A nanobody against a DUF4936 protein from Pandoraea

A surface rich in alanine and glycine poses a chemical problem: it offers few large side chains to grip, so a binder must fit closely against small groups and exposed backbone. This site on a DUF4936 domain-containing protein from Pandoraea was such a surface, mostly helical, with leucines and polar residues scattered through it. All structures and binding effects described here were computed, not measured.

Target sequence: MDCYVYYRVSGAHADAARLAVTQLFALTATRFGVVGRLQRRADASSNDIANDSATWMERYDDVGPAFVPALAQMATECGVAALADGGRHVECFVDIPSSPHPCA

Starting nanobody: EVQLVESGGGLVQPGGSLTLSCAASGFTVSSYHMAWYRQAPGKKRELVAYISIIGFTYYMKSVKGRFTISRDNAKNSVYLQMNSLRAEDTAVYYCAALKDYKSQGYWGQGTLVTVSS

In silico complex, binder last:
């Protein structure tokens, strides 16, 4: 299961949030062996421009269902949750099985 | 009742030091991210420093190495040690307790720090 977490970060909090995500990724690696990846939306929305903010995405590949509530707790503990304007939005995806043509 | 009360502000010369204190009541500081913000006249409020629930610290670039945030759970208080003060540090300093974006944060009323020769 692959999980994507997105939220808004104000310019005033960007440096603090970057450090907090670094700490979060240290926790996910130590506690779950999960390597996180941090990205920013390539194009700014009109709301991002108006509020001097950016949309950030954390990505976590190949995680189990127990990871999602643990991630929320870790984000709270290290401060990421407090720095995410509008809250952290979590979406998790699984592969759609390939068409069943027997592998020769 | 939840309350945060800042103290320790005042007038100081450039290069001087001040210690700001933030005493909390109605909640336990160890259960919240504790932060210091500041706002100078005509400027937006900015995050100066914070200490996370598990003890991770952040400092804004202009104060790193000069300011130190600390938490004293026994006194239910948070401190900001400010050294090597500069004129641009002049602002009203606010203590804040934060947990997540949707929880209502708690804020103090502020303490004025003036750095002037």
């Amino acid at each position: 299961m692959d999980c994507y977490v997105y939220y808004r970060v104000s310019g005033a909090h960007a440096d603090a949030a970057r450090l907090a995500v670094t700490q979060l990724f240290a926790l996910t690696a130590t506690r779950f062996g999960v390597v996180g990846r941090l990205q920013r939306r390539a194009d700014a929305s009109s709301n991002d421009i108006a509020n001097d903010s950016a949309t950030w995405m954390e990505r976590y590949d190949d995680v189990g269902p127990a990871f999602v509530p643990a991630l929320a707790q870790m984000a709270t503990e290290c401060g990421v949750a407090a720095l995410a304007d509008g809250g952290r939005h979590v979406e998790c995806f699984v592969d759609i099985p390939s068409s069943p043509h027997p592998c020769a | 009742e939840v309350q945060l009360v800042e103290s320790g502000g005042g007038l100081v010369q450039p290069g001087g030091s001040l210690t700001l204190s933030c005493a909390a009541s109605g909640f336990t500081v160890s259960s919240y991210h504790m932060a210091w913000y500041r706002q100078a006249p005509g400027k937006k409020r900015e995050l100066v420093a914070y200490i996370s629930i598990i003890g991770f610290t952040y400092y804004m670039k202009s104060v790193k190495g000069r300011f130190t945030i600390s938490r004293d759970n026994a006194k239910n208080s948070v401190y900001l040690q400010m050294n090597s003060l500069r004129a641009e540090d002049t602002a009203v300093y606010y203590c804040a307790a934060l947990k997540d974006y949707k929880s209502q944060g708690y804020w103090g009323q502020g303490t004025l720090v003036t750095v002037s020769s």

Residues are numbered sequentially along each chain, not by an antibody scheme. At the start, the binder's CDR2 lay against target helix residues including A16, L19, Q23, E77 and C78. CDR1 reached target G79 and A82, CDR3 met the target loop at G86 and G87, and the framework touched target H13. Each mutant was made from, and compared with, the best design so far, called the baseline.

With T to F at position 57 and Y to L at position 58 installed in CDR2, the nanobody was predicted to be a far inferior binder. T57 had only grazed target L19, whereas Y58 had rested against target D15, A16 and L19. The mutant could not be placed reliably on the target, and the two mutations' effects could not be separated.

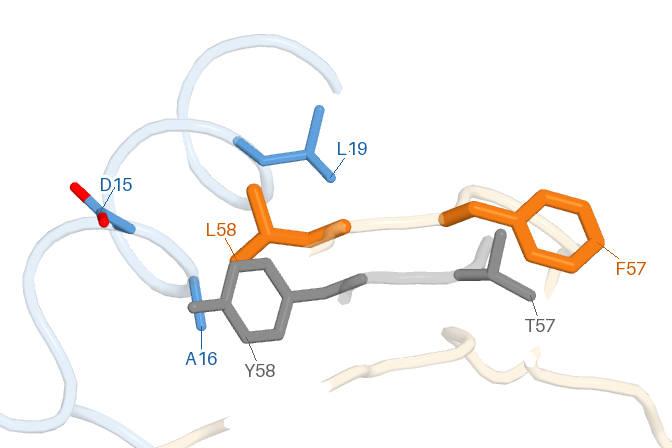
T to F at position 57 and Y to L at position 58, with old side chains gray, new ones orange, and target D15, A16 and L19 blue. Dashes in these pictures mark polar contacts in a single prediction; some don't hold up in repeat predictions, and the text doesn't count them.

After Y to N at position 58 alone, the predicted affinity was far lower, and no dependable binding geometry emerged. Asparagine is short and polar, so it probably could not replace the broad ring that had covered the target helix at D15, A16 and L19.

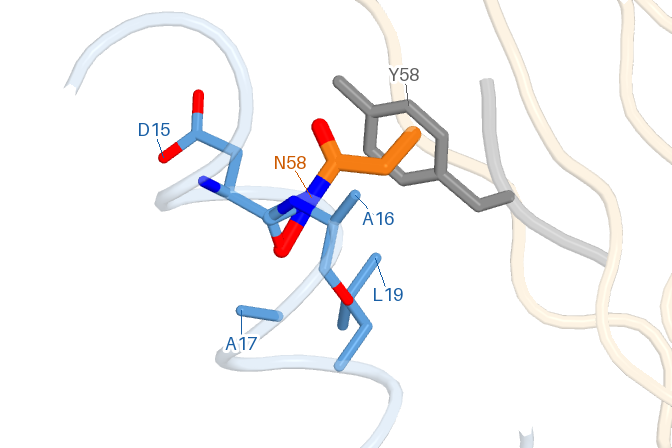
Y to N at position 58, beside target D15, A16, A17 and L19.

For K to R at position 99, in CDR3, much tighter binding was computed. The lysine had only brushed target A81 and A82, while the arginine settled against target T76. CDR2 gained contacts too: I53 with target T76 and E77, and I54 with target L27. Arginine's longer reach may have helped seat both loops in this background. This mutant became the baseline.

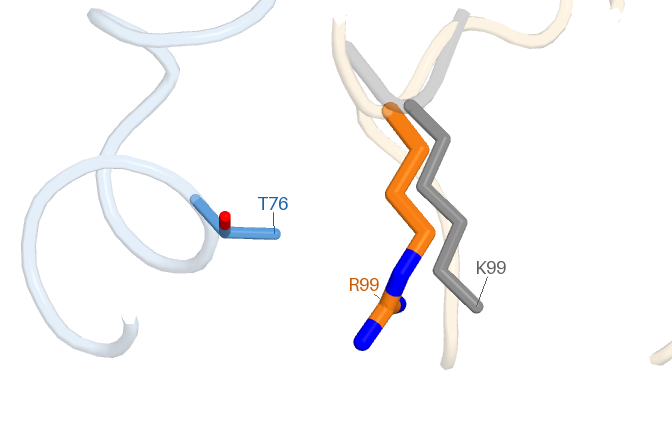
K to R at position 99, with target T76.

With I to Y at position 53, the nanobody was expected to prove a much poorer binder. This CDR2 isoleucine had lain against target T76 and E77, its backbone hydrogen-bonded to that of E77. The mutant had no trustworthy pose. A bulky ring may not fit where two backbones approach so closely.

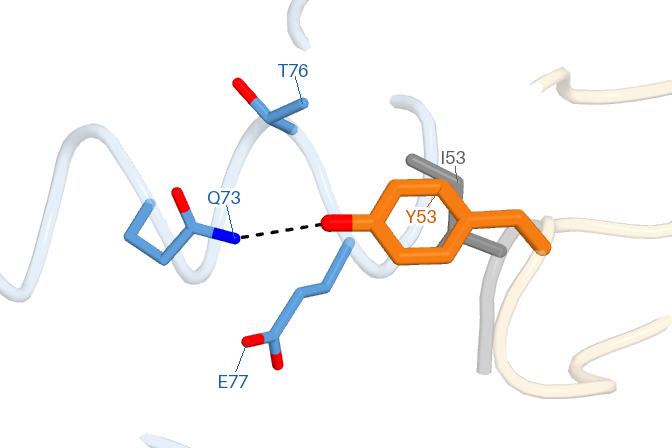
I to Y at position 53, near target Q73, T76 and E77.

After I to V at position 53, the modelled affinity was far lower, and the placement was again uncertain. Valine keeps isoleucine's branching and is just one carbon smaller. Since both a larger and a smaller residue fared badly, the fit against target T76 and E77 seemed to depend on exact shape.

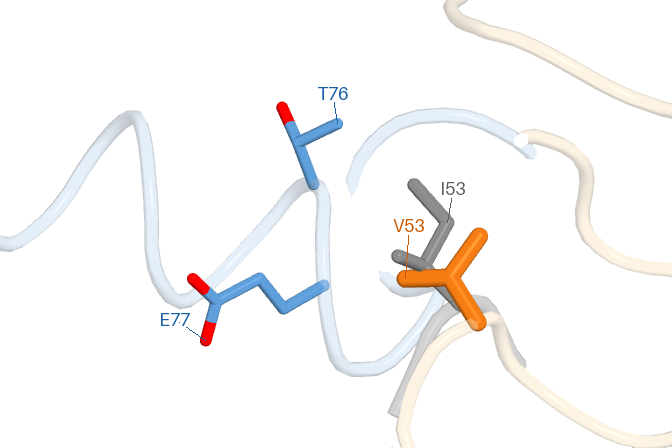
I to V at position 53, with target T76 and E77.

The calculation for D to I at position 100 gave much weaker binding. This CDR3 aspartate had leaned on target A81, and the mutant yielded no reliable complex. A hydrophobic residue might seem a natural partner for alanine, so the contact did not explain the loss. Perhaps aspartate supported the loop's shape.

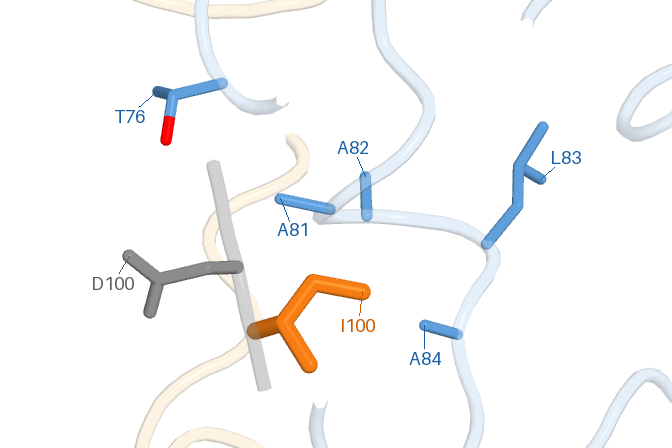
D to I at position 100, laid onto the earlier design's pose, with target T76 and A81 through A84.

With H to T at position 33 installed in CDR1, the nanobody was predicted to be a superior binder. Histidine had pressed against target G79 and A82, whereas threonine only skimmed target T76 and G79. Binder R99 gained a backbone-to-backbone hydrogen bond with target A82, while binder Y50 lost contact with target A16. Removing the rigid ring may have let CDR3 settle closer. The mutation was carried forward.

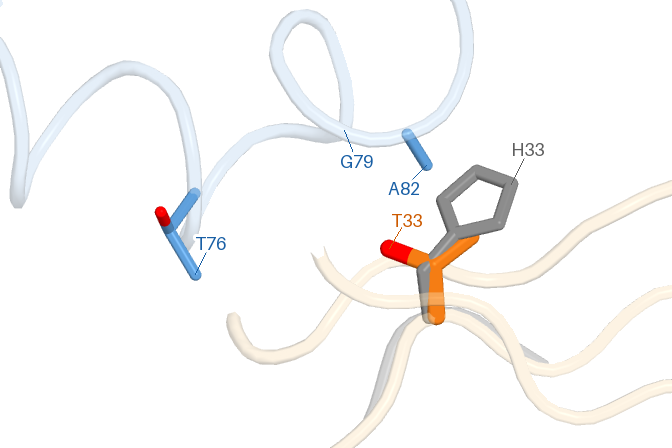
H to T at position 33, near target T76, G79 and A82.

After Y to R at position 58 and S to M at position 103, the computed affinity was far lower, with no credible pose. Y58 had covered target D15, A16 and L19, while S103 in CDR3 had made no lasting contact. Losing the ring was the likelier cause, given the asparagine result, although this pair did not isolate it.

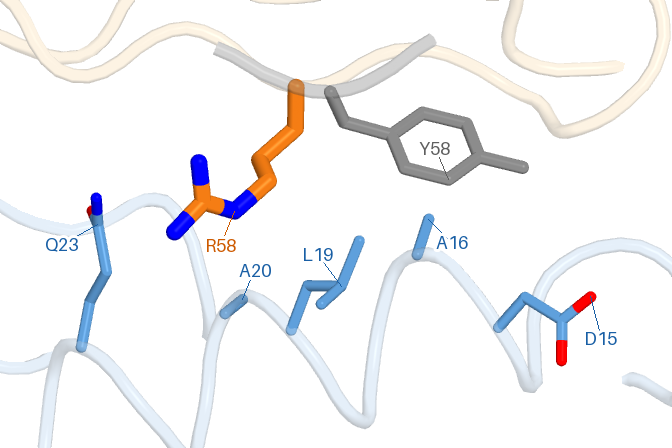
Y to R at position 58, with target D15, A16, L19, A20 and Q23.

For F to I at position 56, in CDR2, weaker binding was computed. Isoleucine touched target Q23 and C78 just as phenylalanine had, and binder Y50 regained target A16. A flat ring had become a branched chain, but the contacts did not account for the decline.

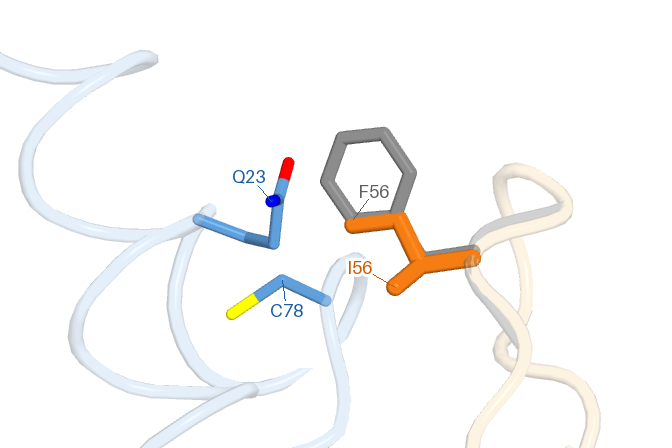
F to I at position 56, beside target Q23 and C78.

With R to Y at position 99, the nanobody was modelled as a far inferior binder. Tyrosine scarcely reached target T76, the backbone bond to target A82 was gone, and the whole nanobody shifted. Framework residues Y37 and L47 left target H13, and binder S52 lost its hydrogen bond to target E77. New hydrogen bonds from binder Y50 to the backbone of target C78 and G79, and contact between binder L47 and target A82, apparently did not compensate.

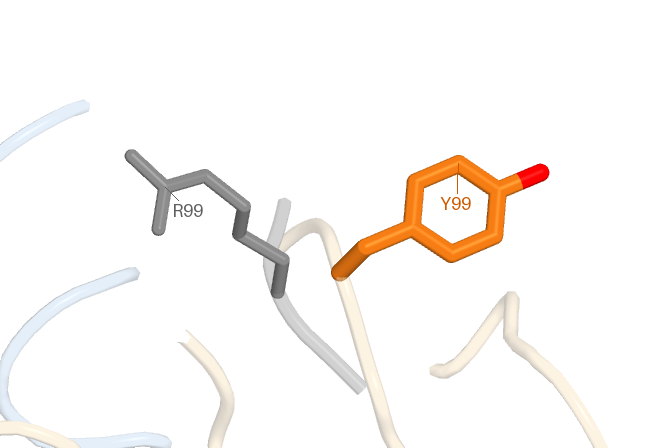
R to Y at position 99, with the old binder laid onto the new pose and no target residue close enough to draw.

After T to M at position 33 and S to T at position 103, the predicted affinity was higher. Where T33 had made only glancing contact, methionine nestled against target G79, A82 and L83. Its flexible, nonpolar chain plausibly suited this hydrophobic patch better than a short threonine or a stiff histidine. Position 103 had no steady target contact before or after, but an indirect contribution could not be excluded. Both mutations entered the baseline.

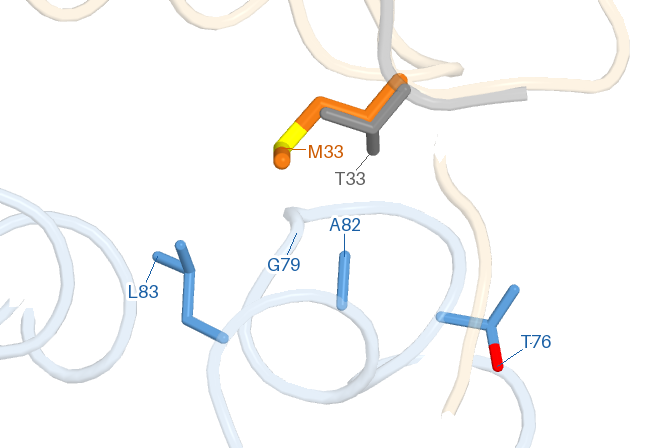
T to M at position 33, with target T76, G79, A82 and L83.

The calculation for Y to F at position 101 gave essentially unaltered binding. Either CDR3 ring lay over target G86 and G87, where the absence of side chains leaves backbone open to a flat partner. The hydroxyl appeared dispensable, but the baseline kept tyrosine.

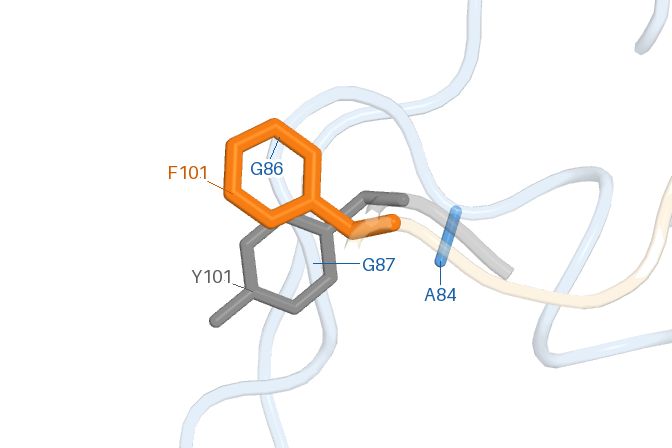
Y to F at position 101, near target A84, G86 and G87.

With F to Y at position 56 installed, the nanobody was predicted to be a roughly equivalent binder. Both rings met target Q23, L27 and C78, and the added hydroxyl brought no new hydrogen bond to the target. Phenylalanine stayed.

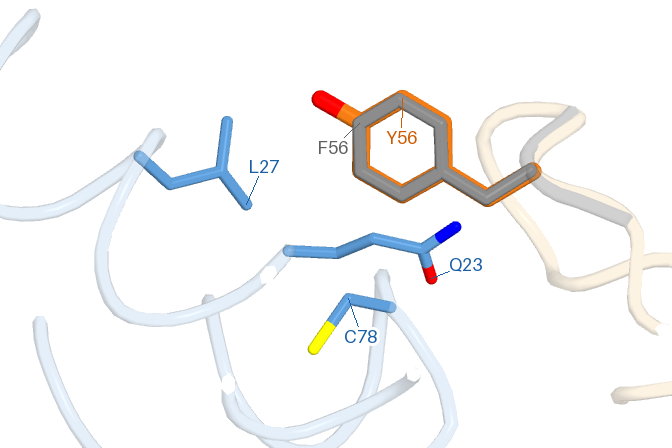
F to Y at position 56, beside target Q23, L27 and C78.

After I to L at position 53 and R to S at position 99, the expected affinity was far lower. Leucine kept the contact and backbone bond with target E77 but lost target T76. Serine also lost T76, and only brushed target A82 without the backbone bond. Binder M33 slipped off target A82, while binder Y50 picked up target A16. Uncovering T76 may have been costly, though neither mutation could be blamed alone.

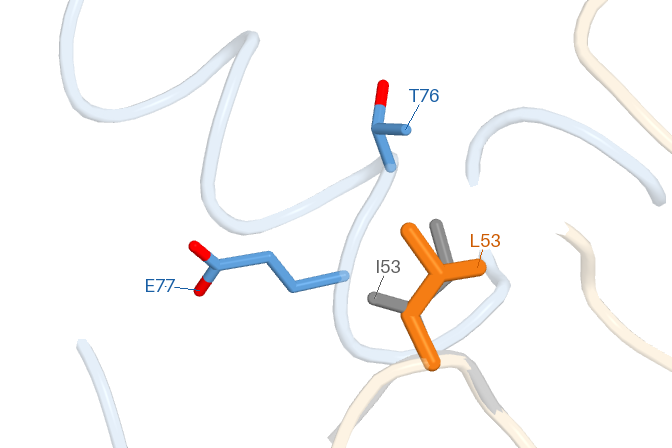
I to L at position 53, with target T76 and E77.

For F to N at position 56, computed binding was about the same. Asparagine gave up target L27 and C78 but stayed against target Q23 and hydrogen-bonded to it, while binder I54 gained target C78. A polar bond, which isoleucine's side chain could not have offered, seemed to offset the lost ring. The baseline was unchanged.

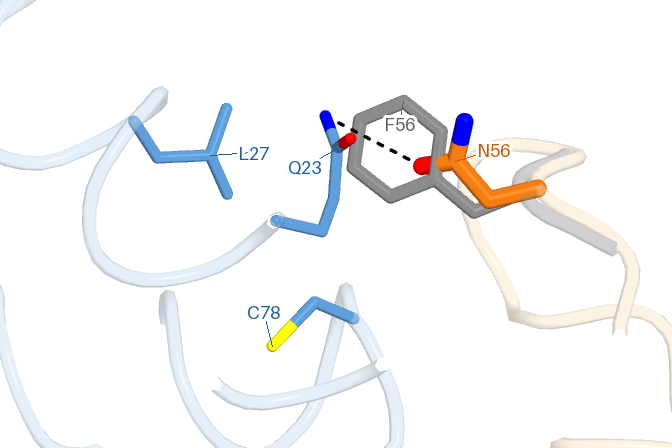
F to N at position 56, near target Q23, L27 and C78.

With R to K at position 99, the nanobody was expected to prove a comparable binder. Lysine preserved both the contact with target T76 and the backbone bond to target A82. Arginine was retained, but its large earlier advantage had vanished. Positions 33 and 103 had changed in between, suggesting that either long, basic side chain could serve in the new background.

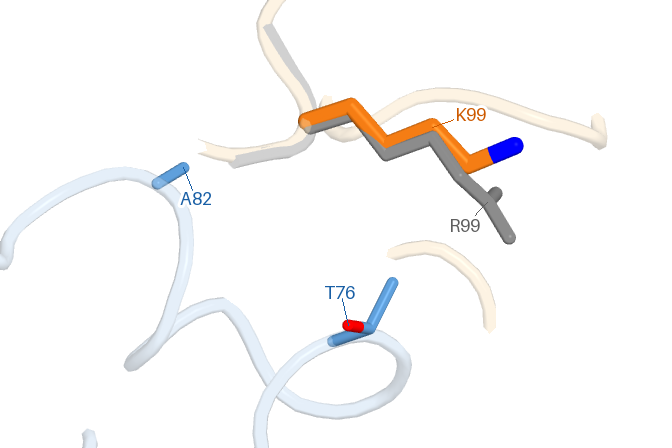
R to K at position 99, with target T76 and A82.

After S to K at position 52 and I to S at position 53, the predicted affinity was far lower, and no convincing complex was obtained. S52 in CDR2 had hydrogen-bonded to the backbone of target E77 and touched target C78, while I53 had covered target T76 and E77. Lysine may have crowded this close approach, serine may have left a gap, or both.

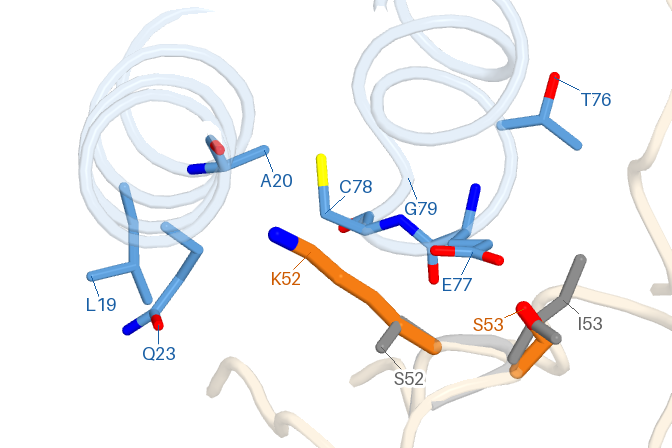
S to K at position 52 and I to S at position 53, laid onto the earlier design's pose, with target L19, A20, Q23 and T76 through G79.

The best design overall carried H to M at position 33, K to R at position 99 and S to T at position 103. It was predicted to bind far better than the start, with a confidently modelled interface.

Its sequence: EVQLVESGGGLVQPGGSLTLSCAASGFTVSSYMMAWYRQAPGKKRELVAYISIIGFTYYMKSVKGRFTISRDNAKNSVYLQMNSLRAEDTAVYYCAALRDYKTQGYWGQGTLVTVSS

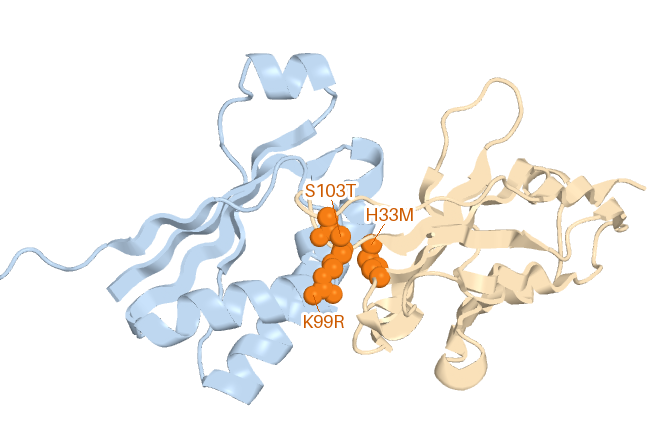
The whole final complex, with the target pale blue, the binder pale orange and side chains that differ from the start as orange spheres.

The predictions favored a binder that closely followed the target from T76 to L83, pairing backbone hydrogen bonds with snug packing. On the binder, that meant a small serine at 52, isoleucines at 53 and 54, and a long arginine or lysine at 99. Flexible, nonpolar methionine did best at 33, though it was tested only alongside T103. Around this core, the favored binder had tyrosine at 58 over the target helix, either tyrosine or phenylalanine at 101 over the target glycines, and aspartate at 100, with its unvaried Y37 and L47 against target H13. Position 56 accepted an aromatic ring or a hydrogen-bonding amide.

The predictions argued against resizing the binder's I53, removing its ring at 58, placing isoleucine at 56 or 100, and putting tyrosine at 99. On this surface, shape appeared to count for more than hydrophobicity alone.